The target is a DUF4352 domain-containing protein from Thermomonosporaceae.

Target sequence: MRPHAAAQVAAALCAALALGGATGCSDGPRPDRAAATTYDLPPRPVREGESPLHGRRARSADLEVTALGFRDGIREILGTHASMTPKGRYVRVRILAENRGRDIQIFDTWRQLLVTADGRAHSPDVNAIMVKRQPERLPIGAGVRVELDLWYDVPGQARVTGLRIVGSPPVGAVSDPPPADIPLP

Starting minibinder sequence: MSEFLKELYKFLDELEEDEKIKSPEEVNKKIEEFLKKKGKKLIKEKYIIILSNGFITPMNIED

Computed backbone of the complex, before any changes:
Amino acid sequence: MRPHAAAQVAAALCAALALGGATGCSDGPRPDRAAATTYDLPPRPVREGESPLHGRRARSADLEVTALGFRDGIREILGTHASMTPKGRYVRVRILAENRGRDIQIFDTWRQLLVTADGRAHSPDVNAIMVKRQPERLPIGAGVRVELDLWYDVPGQARVTGLRIVGSPPVGAVSDPPPADIPLP
Amino acid sequence: MSEFLKELYKFLDELEEDEKIKSPEEVNKKIEEFLKKKGKKLIKEKYIIILSNGFITPMNIED
């Protein structure tokens, strides 16, 4: 595992959240200005080659995940010197992770599992996550939503059936909250 | 979907596929330039996009 890339992404996201919080500190006198239009941006449309997932979602504790796009059967990804190839095949799931609680949630990528028809659950692929610089542990502020990719290396004949998500345990809890499943094509 | 959103999302897709971009700072500069040309600016982050190449951009926008 390459913690430096994940730590950089998490630190950058924390800094962005802190900057967002800092913008709420404009308490000083300000001239009135015309009402600004704030855009309530929808999630991005599916990318080329992705299957849409029609807003399928699930919730575990205060974490709500919406599956946005699904791409199966990716044979390689590009690295710095050469392509990376999976043991089986790469599967990518684009998700929207939202903190529905009032406290910071830690989104732990490694706990979000891809479920296959044989009943097995697969952790995200370390190499793909590192090469694509996706986060490992991501602090998400209250009411914040984050769009990101999850990558899996799945045996070639295993059929993907779902995404099993797990939120942060509540303060003082001795166990993880129940997971929740999002059906996948 | 507004013409601005269509242009914005197409621009983000191009950034994800652009192999010439080497840093998050370069991505942020390009997004700020795009928004400036449209008379927009980034504001408080309630929506964050992590692009397919791992670069992070806040996507709360105002006129």

All structures and binding effects described here, however plausible, are computed rather than measured.

## Trial 1: E45L

The takeaway for E45L is that predicted binding deteriorates. Binder Glu45 lies in a loop and only grazes target Gly20 and Val144, yet with leucine there the binder cannot be placed reliably on the target. Such light contacts do not explain the loss, although a hydrophobic side chain may suit this loop less well than a charged one. The starting design remains the parent sequence, the best design so far and the basis for the next trial.

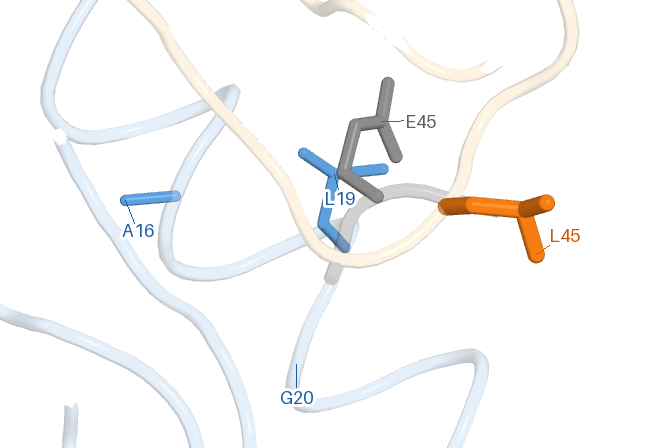
E45L near target Ala16, Leu19 and Gly20, with the old side chain in gray, the new one in orange and target residues in blue. Throughout, dashed lines are the polar contacts of just the one model drawn; the text counts only contacts that most of the models share.

## Trial 2: I48W

I48W registers as a predicted improvement on the parent sequence. Binder Ile48, in strand 2, rests against target Leu13 and Val146, while its backbone hydrogen-bonds to the backbone of target Arg145 and Glu147. Tryptophan preserves these interactions and also reaches Ala16 in a target helix. The larger ring probably covers more of this nonpolar surface without disturbing the strand pairing. Elsewhere, binder Lys46, Ile61 and Asp63 gain packing against target Val144, Leu41 and Tyr39, respectively. I48W is carried forward.

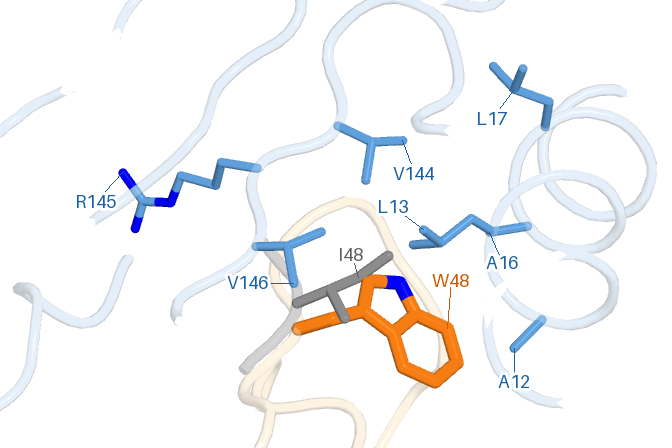
I48W among target Leu13, Ala16, Leu17 and Val146.

## Trial 3: Y9V/G54Y

Following Y9V/G54Y, the modelled complex shows severely impaired binding. In the parent sequence, Tyr9 of helix 1 hydrogen-bonds to the backbone of target Pro42 and lies against target Arg44 and Pro45. Binder Gly54, in strand 3, shares a backbone hydrogen bond with target Lys132. The variant has no dependable binding geometry. Valine lacks the reach and hydroxyl of tyrosine, and a ring replacing glycine could crowd the backbone contact, but the two effects cannot be separated. Neither substitution is kept.

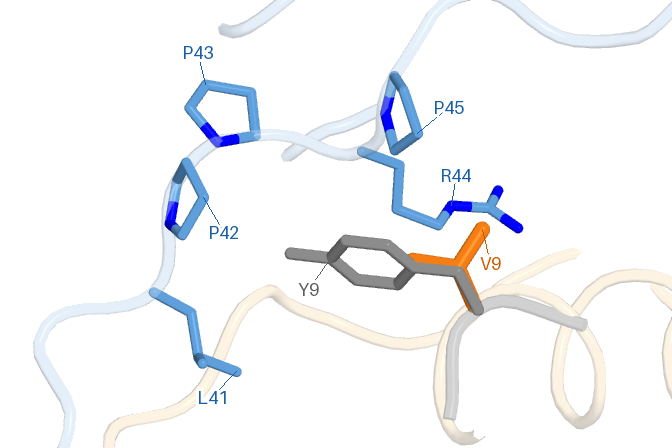
Y9V, overlaid on the pose of the parent sequence, beside target Pro42, Arg44 and Pro45.

## Trial 4: Y47R

Y47R leaves the binder's predicted hold on the target tighter than that of the parent sequence. Binder Tyr47, in strand 2, contacts target Leu41, Leu96 and Arg145 and hydrogen-bonds to target Glu147. Arginine retains only the Arg145 contact, which now brings like charges together, but forms a salt bridge with target Asp40. That attraction may outweigh the repulsion and lost packing. Binder Leu12 also meets target Arg44, while binder Lys46 loses its contact with target Val144. Y47R joins the parent sequence.

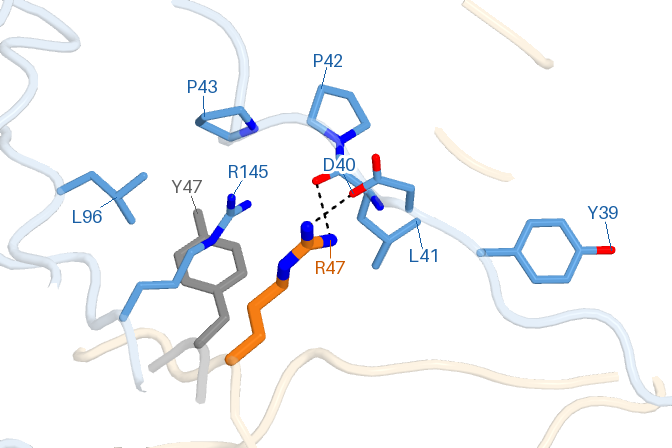
Y47R with target Asp40, Leu41, Leu96 and Arg145.

## Trial 5: K46F

For K46F, the finding is that computed binding deteriorates sharply. The binder's loop residue Lys46 forms a main-chain hydrogen bond with target Arg145, and phenylalanine does the same. The only contact lost is elsewhere, between binder Ile56 and target Leu13. The local contacts do not account for so large an effect, though the ring removes a soluble, charged group without finding a steady packing partner. Lys46 is retained.

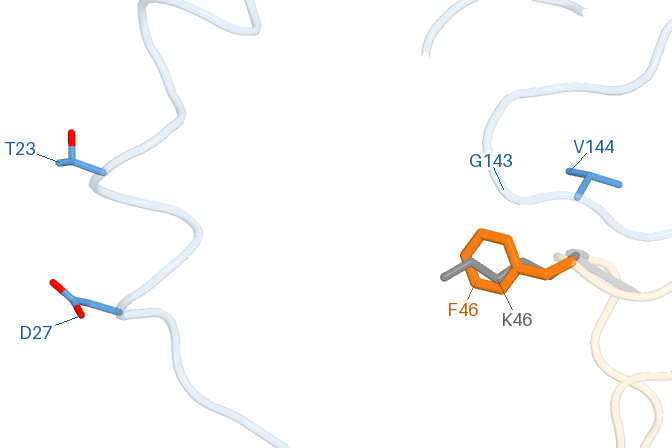
K46F near target Thr23, Asp27, Gly143 and Val144.

## Trial 6: E62Y

E62Y marks a large predicted regression from the parent sequence. Binder Glu62, in strand 4, lies against target Arg33 and Thr38, forming a salt bridge with the former and a hydrogen bond with the latter. Tyrosine offers only packing, against target Ala36 and Thr38, and neighboring binder Asp63 no longer rests on target Tyr39. A rigid aromatic ring may fit this polar stretch poorly; whether the lost salt bridge itself matters is not established. The substitution is discarded.

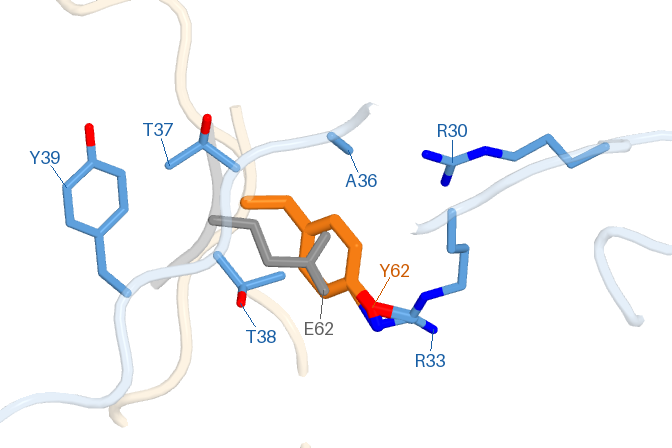
E62Y beside target Arg33, Ala36, Thr38 and Tyr39.

## Trial 7: I50Y

Following I50Y, the complex is predicted to bind far less well. Binder Ile50, in strand 2, sits on a hydrophobic patch formed by target Pro135, Val146 and Leu148 and pairs with the backbone of target Glu147. Tyrosine keeps these contacts and adds target Leu138, while binder Arg47 gains a salt bridge with target Glu147. These gains leave the result unexplained. The patch may prefer a compact, β-branched side chain to a long ring with a polar tip. Ile50 stays.

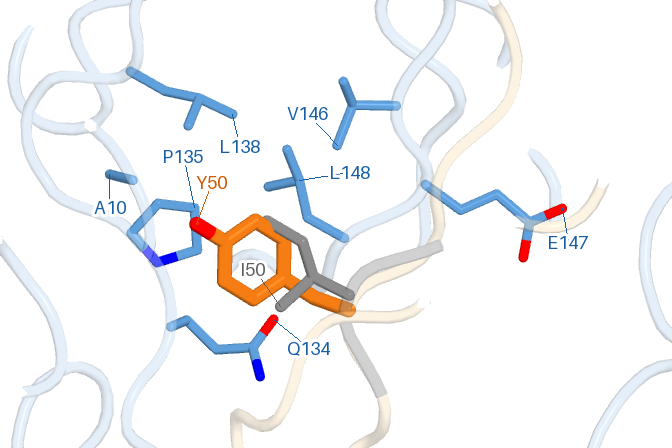
I50Y among target Pro135, Leu138, Val146 and Leu148.

## Trial 8: K46V/G54Y

K46V/G54Y leaves the modelled hold on the target much looser than that of the parent sequence. Binder Lys46 and Gly54 originally make backbone hydrogen bonds with target Arg145 and Lys132, respectively, whereas the variant cannot be positioned with confidence. G54Y also appears in trial 3, suggesting that this site needs the small size or flexibility of glycine. It is not tested alone, however, and trial 5 shows that position 46 is itself sensitive. Both substitutions are dropped.

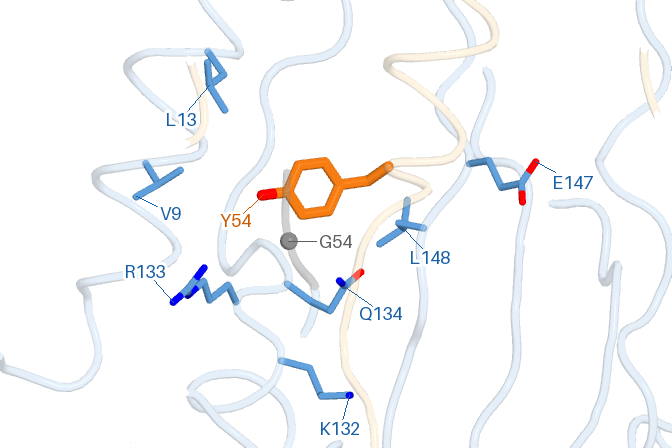
G54Y, overlaid on the pose of the parent sequence, near target Lys132, Arg133 and Gln134.

## Trial 9: I56R

The takeaway for I56R is a steep decline in predicted binding. Binder Ile56, in strand 3, nestles against target Leu13 and Leu17, while arginine touches target Val9 instead. Binder Arg47 gains a salt bridge with target Glu147, but binder Ile49 loses its packing on that residue, and binder Glu62 loses its salt bridge with target Arg33. A charged group is probably a poor replacement for an aliphatic one against these leucines. The parent sequence is unchanged.

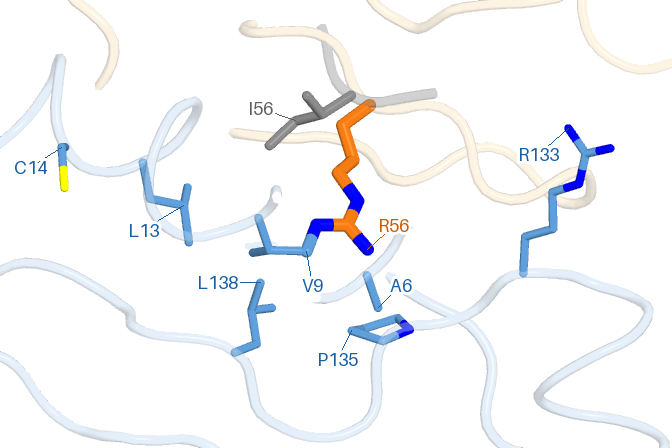
I56R with target Val9, Leu13 and Arg133.

## Trial 10: L5E/E62K

L5E/E62K registers as a computed improvement on the parent sequence. In helix 1, binder Leu5 touches target Pro42; glutamate keeps that contact and adds packing and a hydrogen bond with target Tyr39. Binder Ser2 and Phe4 also engage this tyrosine, and binder Met1 reaches target Pro42.

In strand 4, binder Lys62 gives up the glutamate's interactions with target Arg33 and Thr38 and lies against target Thr37. Binder Lys40 and Asp63 lose their hydrogen bonds to target Tyr39, and Asp63 also stops packing against target Thr37. A better-seated binder N-terminus may offset these losses, but neither substitution can be credited alone. Both are carried forward.

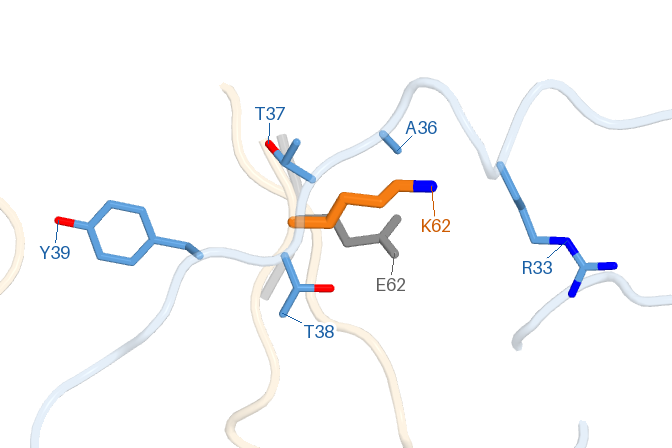
E62K beside target Arg33, Thr37 and Thr38.

## Trial 11: K46F

Following K46F in the updated parent sequence, the modelled complex shows impaired binding. As in trial 5, the backbone hydrogen bond from binder position 46 to target Arg145 survives, and this time nothing changes elsewhere, so the contacts offer no explanation. A loss in both backgrounds suggests that the loop favors flexible, charged lysine over an aromatic residue. The substitution is again set aside.

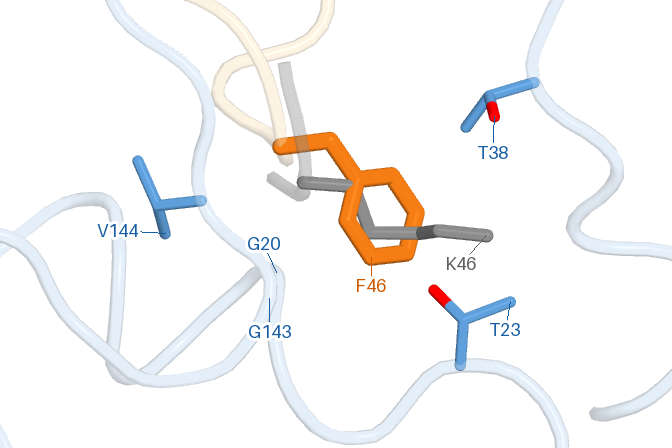
K46F near target Gly20, Thr23, Gly143 and Val144.

## Trial 12: I61V

I61V leaves the predicted hold looser than that of the parent sequence. Binder Ile61, in strand 4, pairs with the backbone of target Tyr39 and leans on target Tyr39 and Leu41. Valine has the same partners but is one carbon smaller. No lost contact explains the decline, although the shorter side chain may fill the space less snugly. Ile61 is retained.

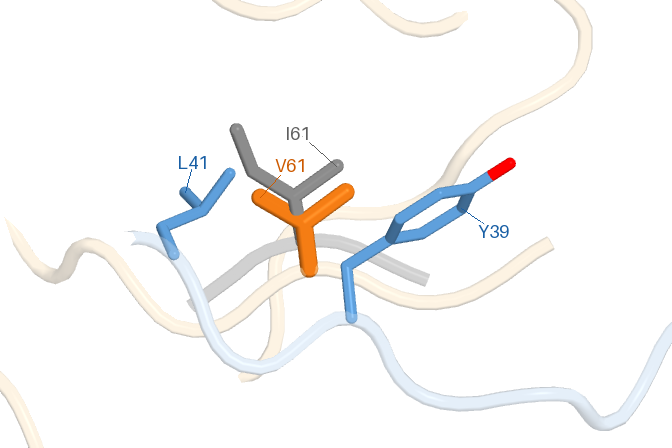
I61V against target Tyr39 and Leu41.

## Trial 13: I43H

For I43H, the finding is that predicted binding deteriorates greatly. Binder Ile43, in strand 1, has no persistent contact with the target. Histidine reaches target Thr38, and binder Asn60 gains a hydrogen bond to target Asp40. However, binder Ser2 and Phe4 disengage from target Tyr39, and binder Trp48 from target Val146. These scattered changes suggest that Ile43 supports the binder's own fold and so helps position other interface residues. I43H is not adopted.

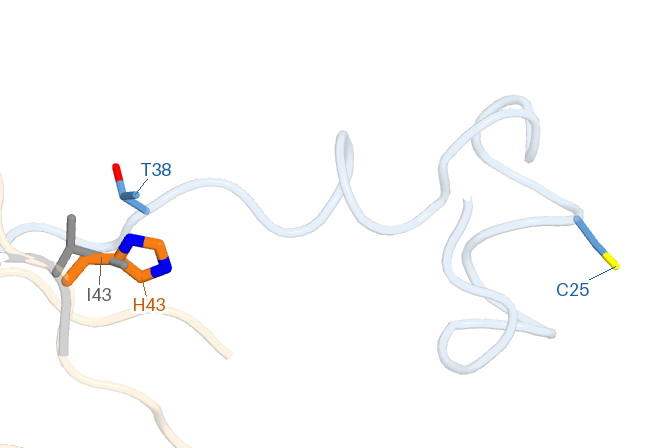
I43H with target Cys25 and Thr38.

## Trial 14: E16L/L51F

E16L/L51F amounts to a major computed regression from the parent sequence. Binder Glu16, in helix 1, forms a salt bridge with target Arg44, and the backbone of binder Leu51, in strand 2, hydrogen-bonds to target Gln134. No reliable arrangement of the complex emerges for the variant. Leucine cannot supply the salt bridge, and phenylalanine may be too bulky at position 51, so either or both could be responsible. Neither is kept.

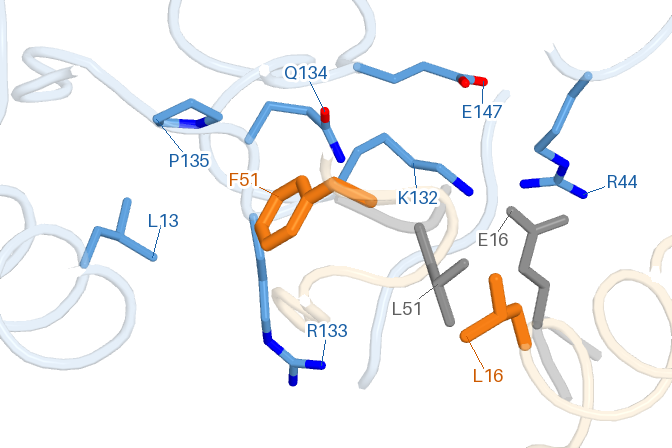
E16L/L51F, overlaid on the pose of the parent sequence, with target Arg44, Gln134 and Pro135.

## Trial 15: K46F/I61V

Following K46F/I61V, the complex shows strongly impaired predicted binding. Binder Phe46 maintains the backbone bond to target Arg145, but binder Val61 loses both its hydrogen bond and its packing with target Tyr39, keeping only target Leu41. That tyrosine also loses the hydrogen bond from binder Ser2 and packing from binder Glu5. The charges of binder Arg47 and target Arg145 move apart, evidently without compensating. Each substitution is unfavorable alone, and together they appear to loosen the cluster around target Tyr39. The pair is rejected.

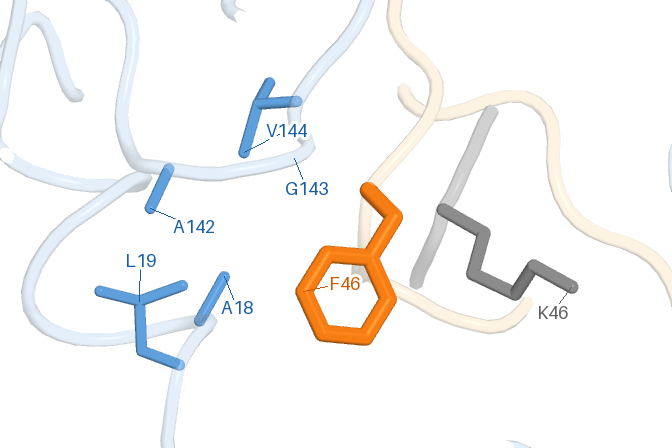
K46F near target Ala18, Leu19, Gly143 and Val144.

## Trial 16: I43V

I43V leaves the computed hold on the target weaker than that of the parent sequence. Neither isoleucine nor valine at this position in binder strand 1 touches the target consistently, so the effect is presumably indirect. Together with I43H, the result suggests that both the size and the aliphatic character of isoleucine help support the binder. Ile43 stays.

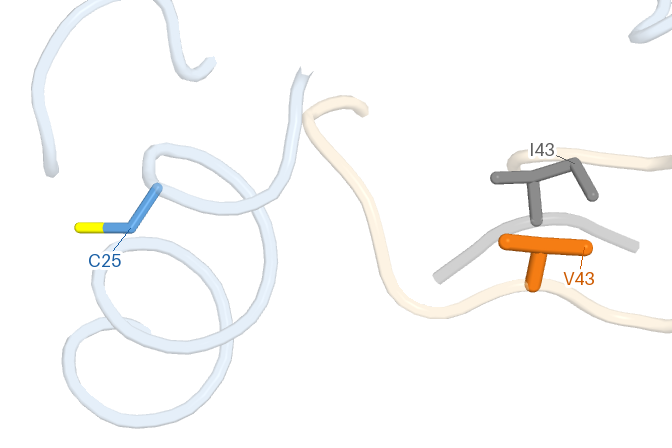
I43V near target Cys25.

## Trial 17: E45S

The takeaway for E45S is that modelled binding declines. In the current parent sequence, the loop residue Glu45 only brushes target Cys25, and serine makes similarly faint contact with target Ala16. Binder Lys46 gains a hydrogen bond to the backbone of target Ala142, so the contacts do not explain the loss. Because leucine and serine both fare worse, the charge of glutamate may matter here. E45S is discarded.

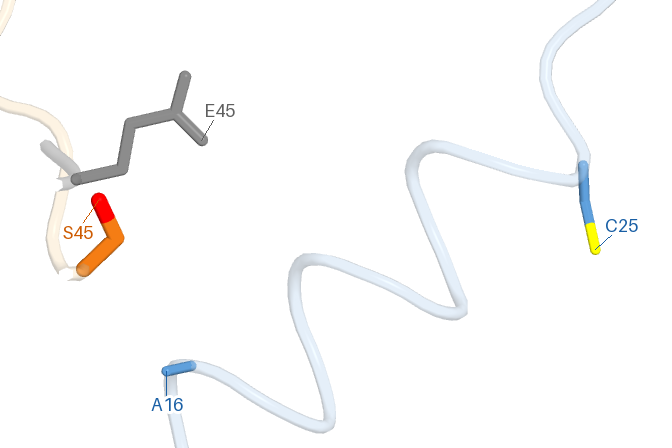
E45S with target Ala16 and Cys25.

## Final design and target preferences

The best design is that of trial 10, which carries L5E/Y47R/I48W/E62K. It is predicted to bind far better than the starting design, and its interface is modelled with confidence.

Final minibinder sequence: MSEFEKELYKFLDELEEDEKIKSPEEVNKKIEEFLKKKGKKLIKEKRWIILSNGFITPMNIKD

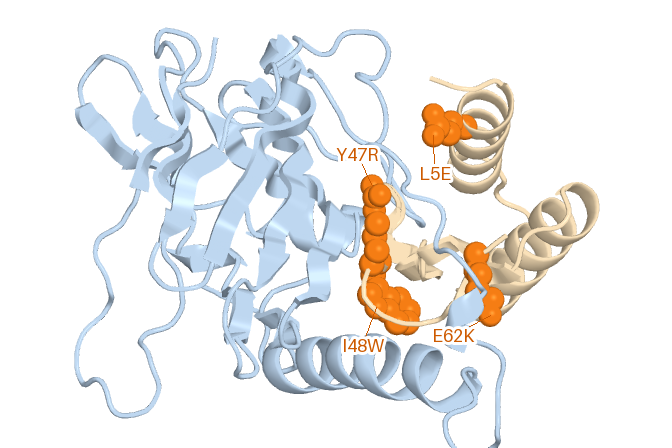
The whole final complex, with the target in pale blue, the binder in pale orange and the L5E/Y47R/I48W/E62K side chains as orange spheres.

The predictions favor a binder strand that pairs with the backbone of target Arg145 and Glu147, supported by hydrophobic side chains sized to their sites. Tryptophan suits binder position 48, where it finally contacts target Leu17 and Val146, while isoleucine is preferred to tyrosine at 50 and to arginine at 56. Arginine is favored at binder position 47, although in the final model it hydrogen-bonds to the backbone of target Leu41 instead of bridging to Asp40, so its benefit cannot be assigned firmly to that salt bridge.

The target loop from Thr37 to Pro45 provides the other main anchor. Target Tyr39 is held by binder Ser2, Phe4, Glu5 and Ile61, with isoleucine preferred to valine at 61 and Glu5 favored in combination with Lys62. Target Arg44 is met by the ring of binder Tyr9 and by acidic binder Asp13 and Glu16.

Within the binder, the predictions disfavor phenylalanine at 46, tyrosine at 62 and the tested replacements of Ile43 and Glu45, even though these last two residues scarcely meet the target. Keeping binder Tyr9, Glu16, Leu51 and Gly54 also appears prudent, although that evidence comes only from paired substitutions.